# Minibinder substitutions against a BFD-like [2Fe-2S]-binding domain

The target is a BFD-like [2Fe-2S]-binding domain-containing protein from Planctomycetota.

Target sequence: MKPDDNLCLCFHVSRRKVEQFIRVEQPRRASELSQCFGAGTGCGWCRPFLQRLFDSSQPDSESLPEPERYQSDRQDYRQQQSGER

Starting binder sequence: QNNYSMNYGKASMLLDKLQDKFMMLAAAKGGFKNLSKSDIKSFIKDLEKLDPKDPEVQRNIAFYRSKLAQ

A model of the two together, with the target as the first chain:
């Protein structure tokens, strides 16, 4: 996942914006990342990845999935939540 | 070729740019905590100029309208 790839697809929030928010705002809890344009408050798929960036000493070095796999896995996650077949 | 910027429609690209502008404003004020209700209202007005049927745009609008009500 590159800096301009979207981490929160519900609100159109790139990895770069989340990392900048962490650096500038220095949130005390991962849940405060929602102040970054609502990140994590939509479908919930990105919450584990937001937590990973929040917990990291170097968020820009974190290995996150490539955008195609990330979008595909999110689509599967959302279908499981809706119970659709 | 860059597959995400040219084919995702203008509203998503404009939303991305408006978010960057808002983050620059926040940084100039010392953080998001220092943004005024007037700053948030101005951001919402900019978002309302975008495609009203774009779900990402509408979610951003709804989120910031909720912050004004707090």
């Amino acid at each position: 996942m590159k800096p301009d790839d979207n981490l929160c697809l519900c609100f159109h929030v790139s990895r770069r914006k989340v990392e900048q928010f962490i650096r500038v705002e220095q949130p005390r809890r991962a849940s405060e990342l929602s102040q970054c344009f609502g990140a994590g408050t939509g479908c919930g798929w990105c919450r584990p990845f937001l937590q990973r960036l929040f917990d990291s000493s170097q968020p820009d070095s974190e290995s996150l999935p490539e955008p195609e796999r990330y979008q595909s896995d999110r689509q599967d996650y959302r279908q499981q939540q809706s119970g659709e077949r | 070729q860059n597959n995400y910027s040219m084919n995702y429609g203008k509203a998503s690209m404009l939303l991305d740019k408006l978010q960057d502008k808002f983050m620059m404003l926040a940084a100039a004020k010392g953080g998001f905590k220092n943004l005024s209700k007037s700053d948030i209202k101005s951001f919402i007005k900019d978002l309302e100029k975008l495609d009203p049927k774009d779900p990402e745009v509408q979610r951003n609008i709804a989120f910031y309208r909720s912050k004004l009500a707090q």

All structures and effects on binding are computed predictions, and none has been tested by experiment.

## Helix 1 and its neighbors

Our model estimates that Q19K with D20N greatly diminishes binding relative to the starting design. Binder Gln19 originally hydrogen-bonds to target Lys17 and the backbone of Phe11 and His12, while binder Asp20 forms salt bridges with target Arg16 and Lys17. The variant cannot be placed reliably. Adding a positive charge and removing a negative one plausibly suits this basic patch poorly.

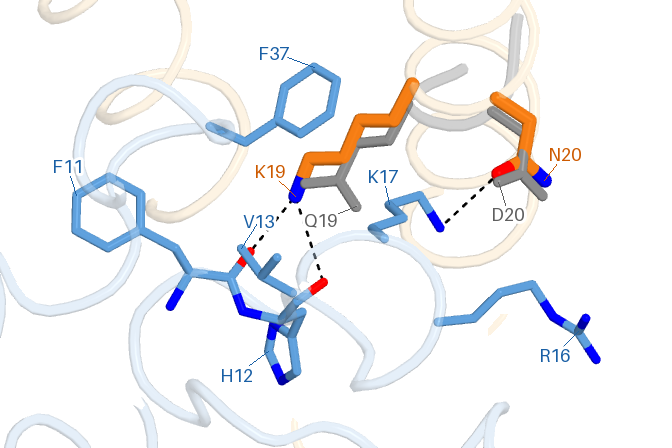
Q19K and D20N near target Phe11, His12, Arg16 and Lys17, with old side chains gray, new ones orange and target residues blue. Here and below, any dashes link polar atoms that lie close in one sampled model; the text counts only contacts that most of the models share.

Q19N with F32Y is expected to weaken the complex severely, again leaving its geometry uncertain. Asparagine keeps the amide of Gln19 but may be too short to reach the same partners. Tyrosine adds a hydroxyl to the binder's loop residue Phe32, which rests against target Phe21, Glu25 and Phe37. Either could be responsible.

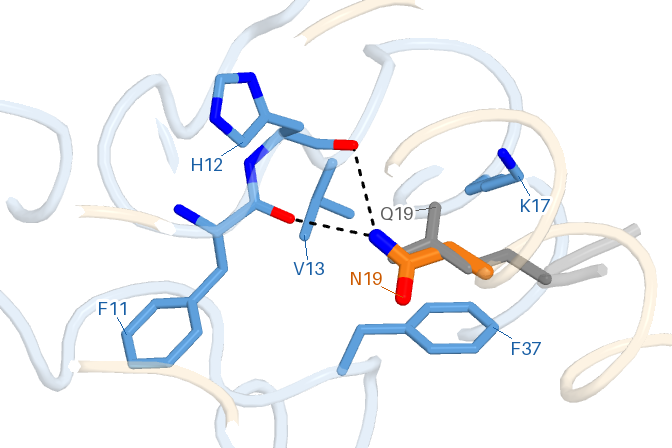
Q19N beside target Phe11, His12, Lys17 and Phe37.

For N3H with D20N, the likely result is no change in binding, and the starting sequence remains the working design. Binder position 3 has no stable contact before or after. Asn20 gives up both salt bridges and only grazes target Lys17, so those charge pairs seem dispensable. This points to Q19K as the likelier cause of the first design's loss.

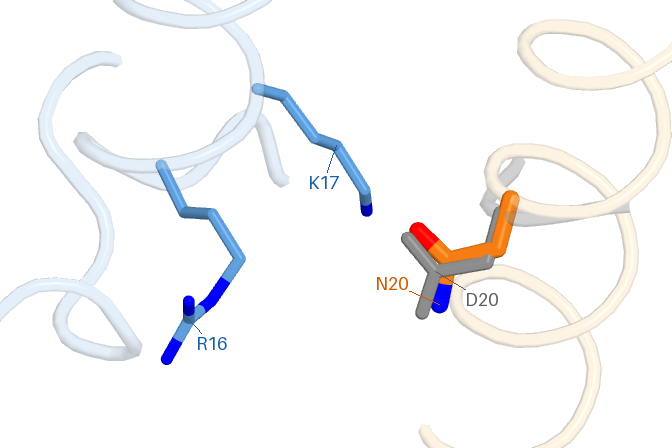
D20N beside target Arg16 and Lys17.

Binding after D20W with E56A is predicted to be stronger, and this becomes the working design. Binder Trp20 replaces the salt bridges by lying against target Arg16, Lys17 and Gln20, whose long side chains can accommodate a broad ring. On helix 3, Glu56 had hydrogen-bonded to target His12; Ala56 instead makes nonpolar contact with Phe11 and His12. Binder Gln19 loses its bond to the His12 backbone. Added nonpolar contact may outweigh the lost polar bonds, but the substitutions cannot be credited separately.

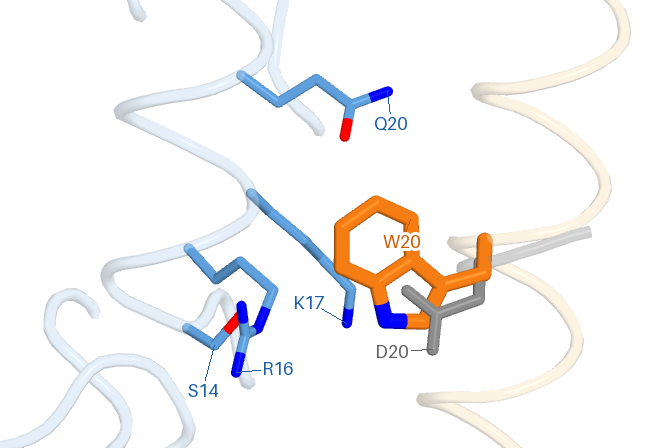
D20W beside target Ser14, Arg16, Lys17 and Gln20.

In the presence of D16L and P55A, modeled binding appears greatly diminished, with no dependable placement of the binder. Leucine cannot keep the salt bridge from binder Asp16 to target Lys17. Binder Pro55 only brushes target Cys10, making the lost charge pair the more obvious suspect, although replacing a proline could also affect the start of helix 3.

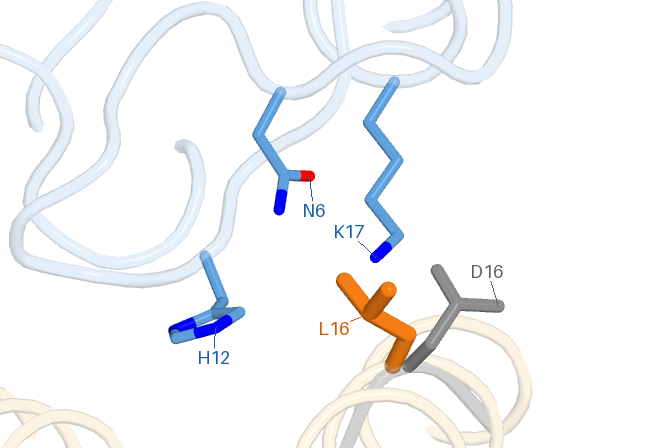
D16L, with the variant laid onto the earlier design's pose, near target Asn6, His12 and Lys17.

The variant carrying Y4E and D16Y shows a large loss in computed affinity. Binder position 4 stays out of steady contact. Tyr16 hydrogen-bonds to target Asp4, contacts Ser14 and Lys17, and bonds to Lys17 through the backbone, but the salt bridge is gone. These new contacts apparently do not substitute for a negative charge beside Lys17.

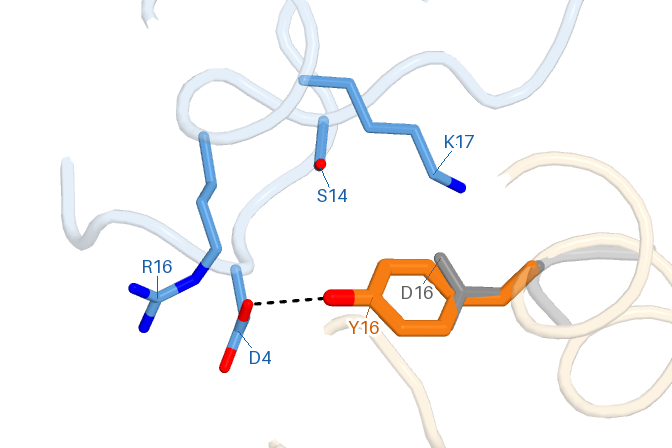
D16Y among target Asp4, Ser14, Arg16 and Lys17.

## Contacts around target Phe11, His12 and Phe37

Our model estimates that F43Y with A56K sharply reduces binding. Binder residue 43, on helix 2, touches target Phe37 as either ring. Lys56 keeps the contact that Ala56 had with target His12 but loses Phe11, while binder Gln19 regains its bond to the His12 backbone. A long, charged side chain may fit poorly at position 56, or the added hydroxyl may be unwelcome at position 43.

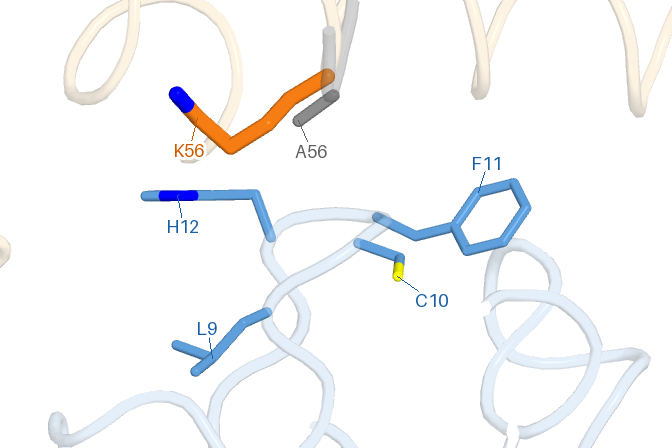
A56K beside target Leu9, Cys10, Phe11 and His12.

M23F with M24F is expected to leave the strength of the complex about unchanged, and neither is kept. Binder Phe23 retains the contacts of methionine with target Gln20, Phe21 and Phe37, but not Lys17. Position 24 goes from a marginal touch on target Gln20 to no steady contact. This partly aromatic surface seems to accept either hydrophobic side chain at position 23.

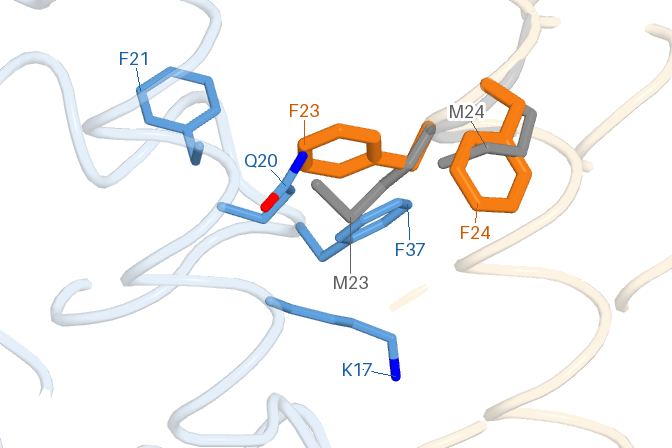
M23F and M24F near target Lys17, Gln20, Phe21 and Phe37.

For Q19V with N60V, the prediction is much worse binding, without a well-defined complex. Binder Gln19 and Asn60 both hydrogen-bond to the backbone of target Phe11, and Gln19 also bonds to Lys17. Valine's side chain can do none of this, so the exposed target backbone probably loses partners it needs.

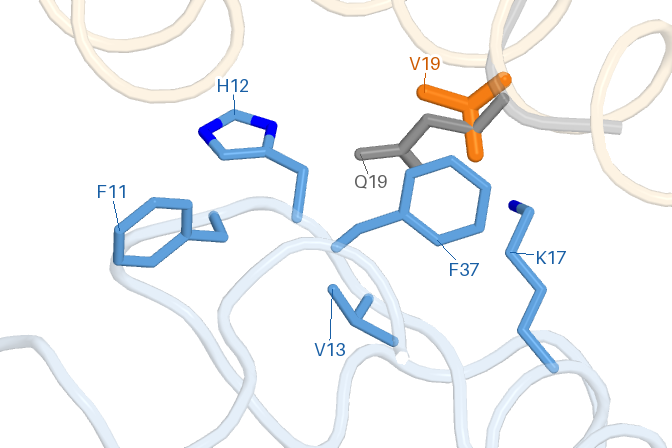
Q19V beside target Phe11, His12, Lys17 and Phe37.

Binding after D54H with S66A is modeled as stronger, and both substitutions enter the working design. The binder's loop residue Asp54 had only skimmed target His12; His54 has no steady contact, nor does position 66 in either form. The contacts do not explain the gain. Alanine's preference for helices might stabilize helix 3, but that is conjecture.

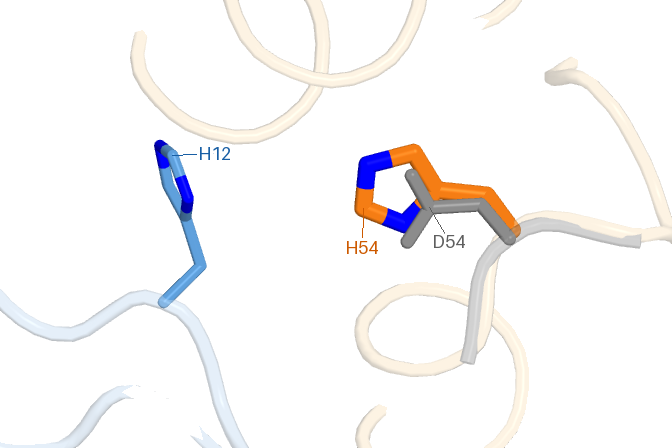
D54H near target His12.

With M23W and F32H present, predicted binding appears much diminished. Binder Trp23 contacts target Gln20, Phe21 and Phe37 and loses Lys17, just as the tolerated Phe23 did. His32 keeps the contacts of Phe32 with target Phe21 and Glu25, adding a contact with Gln35 and another hydrogen bond to Glu25. The contacts give no clear reason for the loss; tryptophan may be too bulky at 23, or histidine too polar beside Phe21.

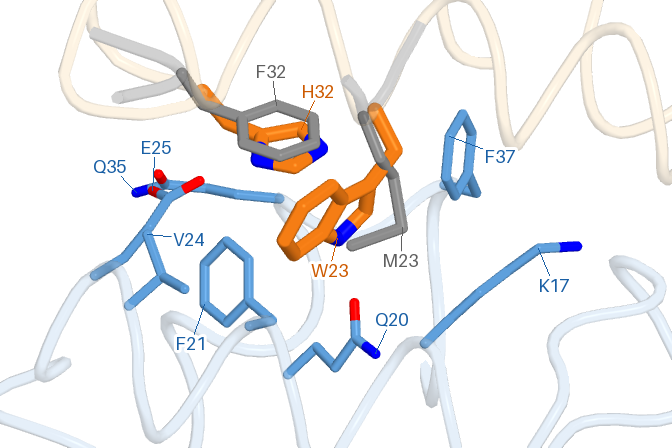
M23W and F32H near target Gln20, Phe21, Glu25, Gln35 and Phe37.

The variant combining F43L and A56W has a large predicted loss in affinity. Binder Leu43 no longer reaches target Phe37. Trp56 trades the Phe11 contact of alanine for contact with target His12 and a hydrogen bond to the Leu9 backbone, and binder Ser12 gains a bond to His12. Losing nonpolar contact with both target phenylalanines may outweigh these additions.

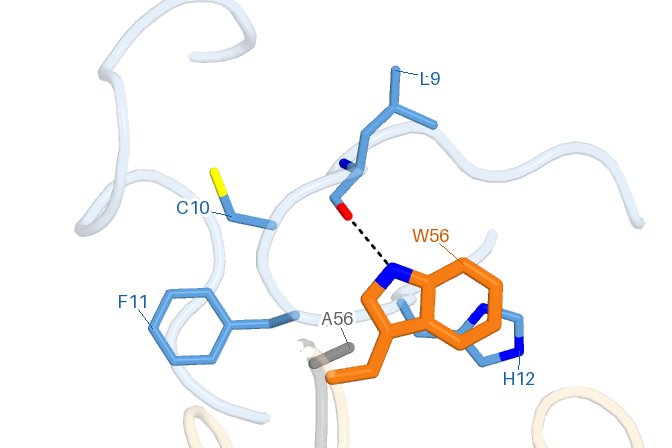
A56W beside target Leu9, Cys10, Phe11 and His12.

## The rim of the interface, from target Cys10 to Gln35

Our model estimates that S12H with D16T lowers binding substantially. Binder His12 keeps the backbone hydrogen bond that serine made to target His12, adds another bond and leans against it. Binder Thr16 also bonds to that histidine, but the salt bridge to target Lys17 disappears. Leucine, tyrosine and threonine at position 16 all accompany large losses, which suggests that the acid matters, although none is tested alone.

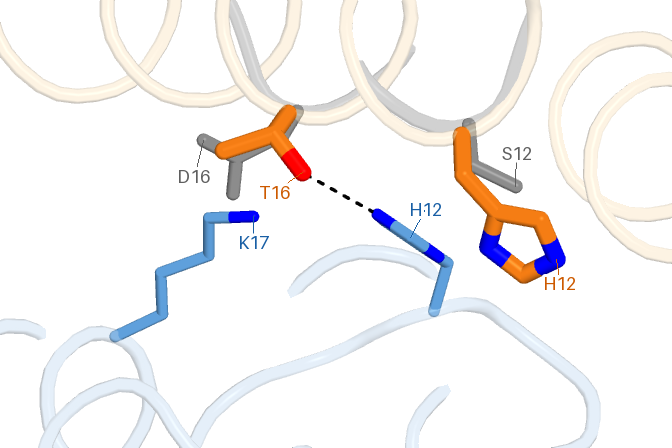
S12H and D16T beside target His12 and Lys17.

W20Y with N60H is expected to weaken the complex. Where binder Trp20 covers target Arg16 and Lys17, the smaller Tyr20 makes only glancing contact with Lys17. His60 sits against target Phe11 and Phe37 but lacks the hydrogen bond from Asn60 to the Phe11 backbone. Binder Ser12 also loses its backbone bond to target His12. Reduced coverage and lost hydrogen bonds could both contribute.

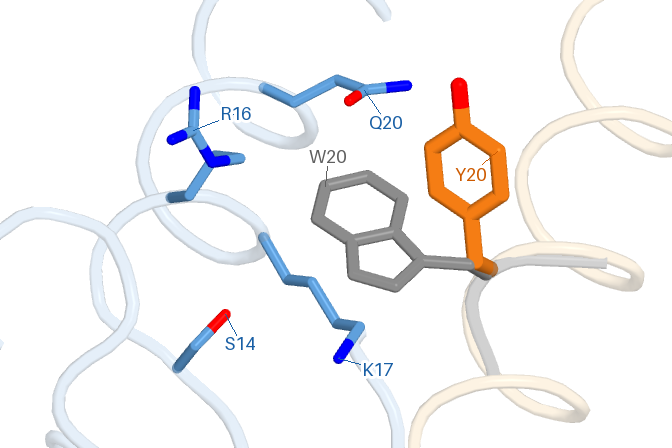
W20Y beside target Ser14, Arg16, Lys17 and Gln20.

For M23V with F32W, binding is likely to stay the same, and the working design is retained. Binder Val23 keeps target Gln20 and Phe37 but loses Lys17 and Phe21. Trp32 preserves the contacts with target Phe21 and Glu25 and extends to Gln35, Cys36 and Phe37, while binder Tyr64 gains a hydrogen bond to the Gln35 backbone. The larger ring may compensate for the smaller side chain at 23.

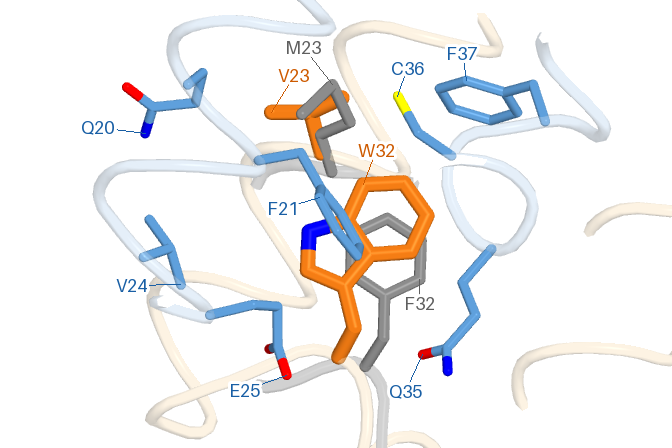
F32W and M23V near target Gln20, Phe21, Glu25, Gln35 and Phe37.

Binding after A27V with K37R is computed to be stronger, and the pair is carried forward. Binder Ala27 had no steady contact, whereas Val27 meets target Val24, extending the hydrophobic surface along helix 1. Binder position 37 makes no steady contact as lysine or arginine. Elsewhere, binder Lys67 gains a hydrogen bond to target Gln35. The valine pairing is the most direct explanation, though it is not isolated.

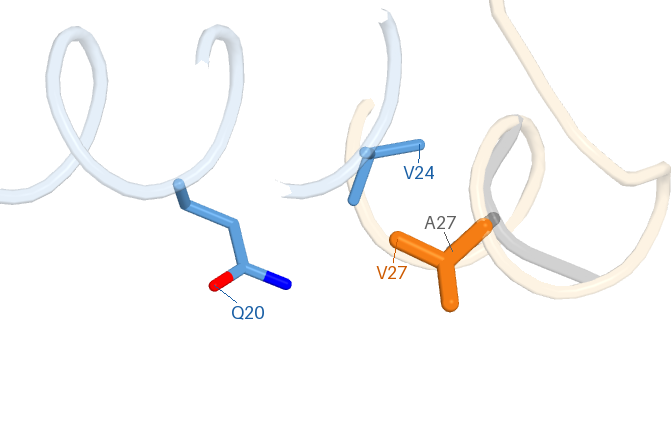
A27V beside target Gln20 and Val24.

In the presence of A56M and R59K, binding appears diminished in the model. Binder Met56 keeps the contact with target Phe11 and adds His12. Lys59 still lies along target Cys10 and Phe11, but loses the hydrogen bond from Arg59 to the Cys10 backbone. It also sheds the close approach to like-charged target Arg78, without a net benefit. The lost bond or extra bulk at 56 may be the cause.

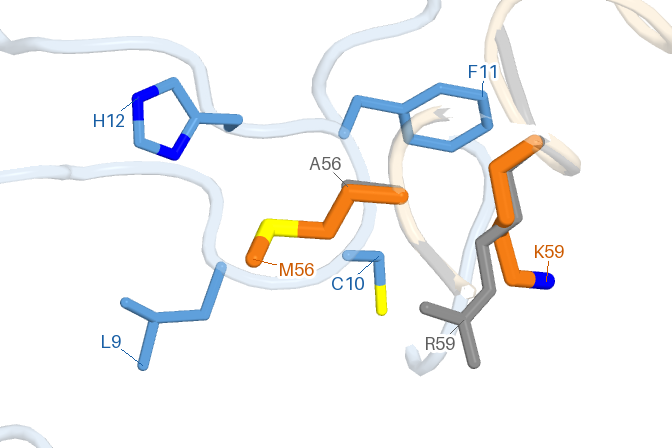
R59K and A56M beside target Leu9, Cys10, Phe11 and His12.

The variant with S12Y and Q19V shows a large drop in predicted affinity and no reliable binding geometry. Tyrosine adds bulk where binder Ser12 makes a backbone hydrogen bond to target His12. Valine again removes the side-chain bonds from Gln19 to target Phe11 and Lys17. Every replacement of Gln19 accompanies an uncertain complex, suggesting that both its length and its amide are needed.

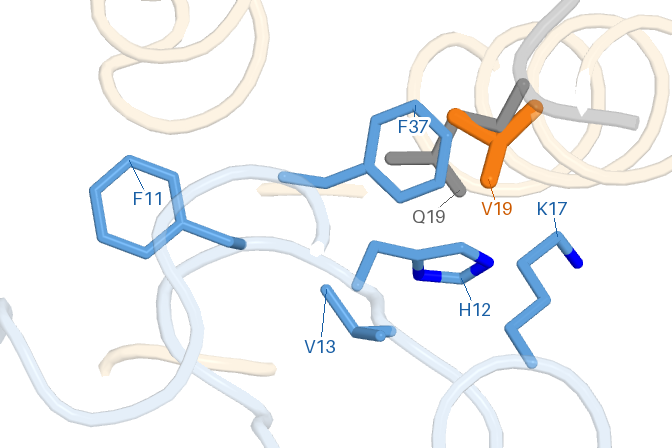
Q19V near target Phe11, His12, Val13, Lys17 and Phe37.

## The complete interface

The best design overall carries D20W, A27V, K37R, D54H, E56A and S66A. It is predicted to bind far better than the starting design, and its interface is modeled with confidence.

Final binder sequence: QNNYSMNYGKASMLLDKLQWKFMMLAVAKGGFKNLSRSDIKSFIKDLEKLDPKHPAVQRNIAFYRAKLAQ

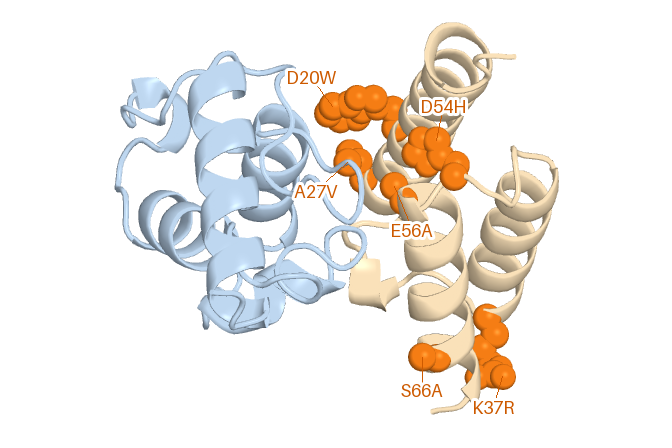
The whole final complex, with the target pale blue, the binder pale orange and side chains that differ from the start as orange spheres.

The predictions favor a binder that satisfies the exposed backbone of the target loop around Phe11. Binder Gln19 and Asn60 supply amides to Phe11, Arg59 bonds to Cys10, and Ser12 makes a backbone bond to His12. Target Lys17 appears to want an acid at binder position 16, whereas position 20 can exchange its charge for a broad tryptophan ring across target Arg16, Lys17 and Gln20.

Around target Phe37 and Phe21, the models favor hydrophobic and aromatic side chains: binder Phe22, Met23, Phe32, Phe43 and Tyr64, the last also bonding to the Phe37 backbone. Binder Val27 meets target Val24, while Phe63 and a small Ala56 cover Phe11. Phenylalanine at 23, or valine there together with tryptophan at 32, appears tolerated.

Because substitutions come in pairs, preferences at single positions remain inferences. The predictions argue against replacing binder Gln19 or Asn60, removing the charge at 16, changing Phe43, or placing a long or bulky side chain at 56. They also discourage adding peripheral hydrogen bonds at the expense of these central contacts.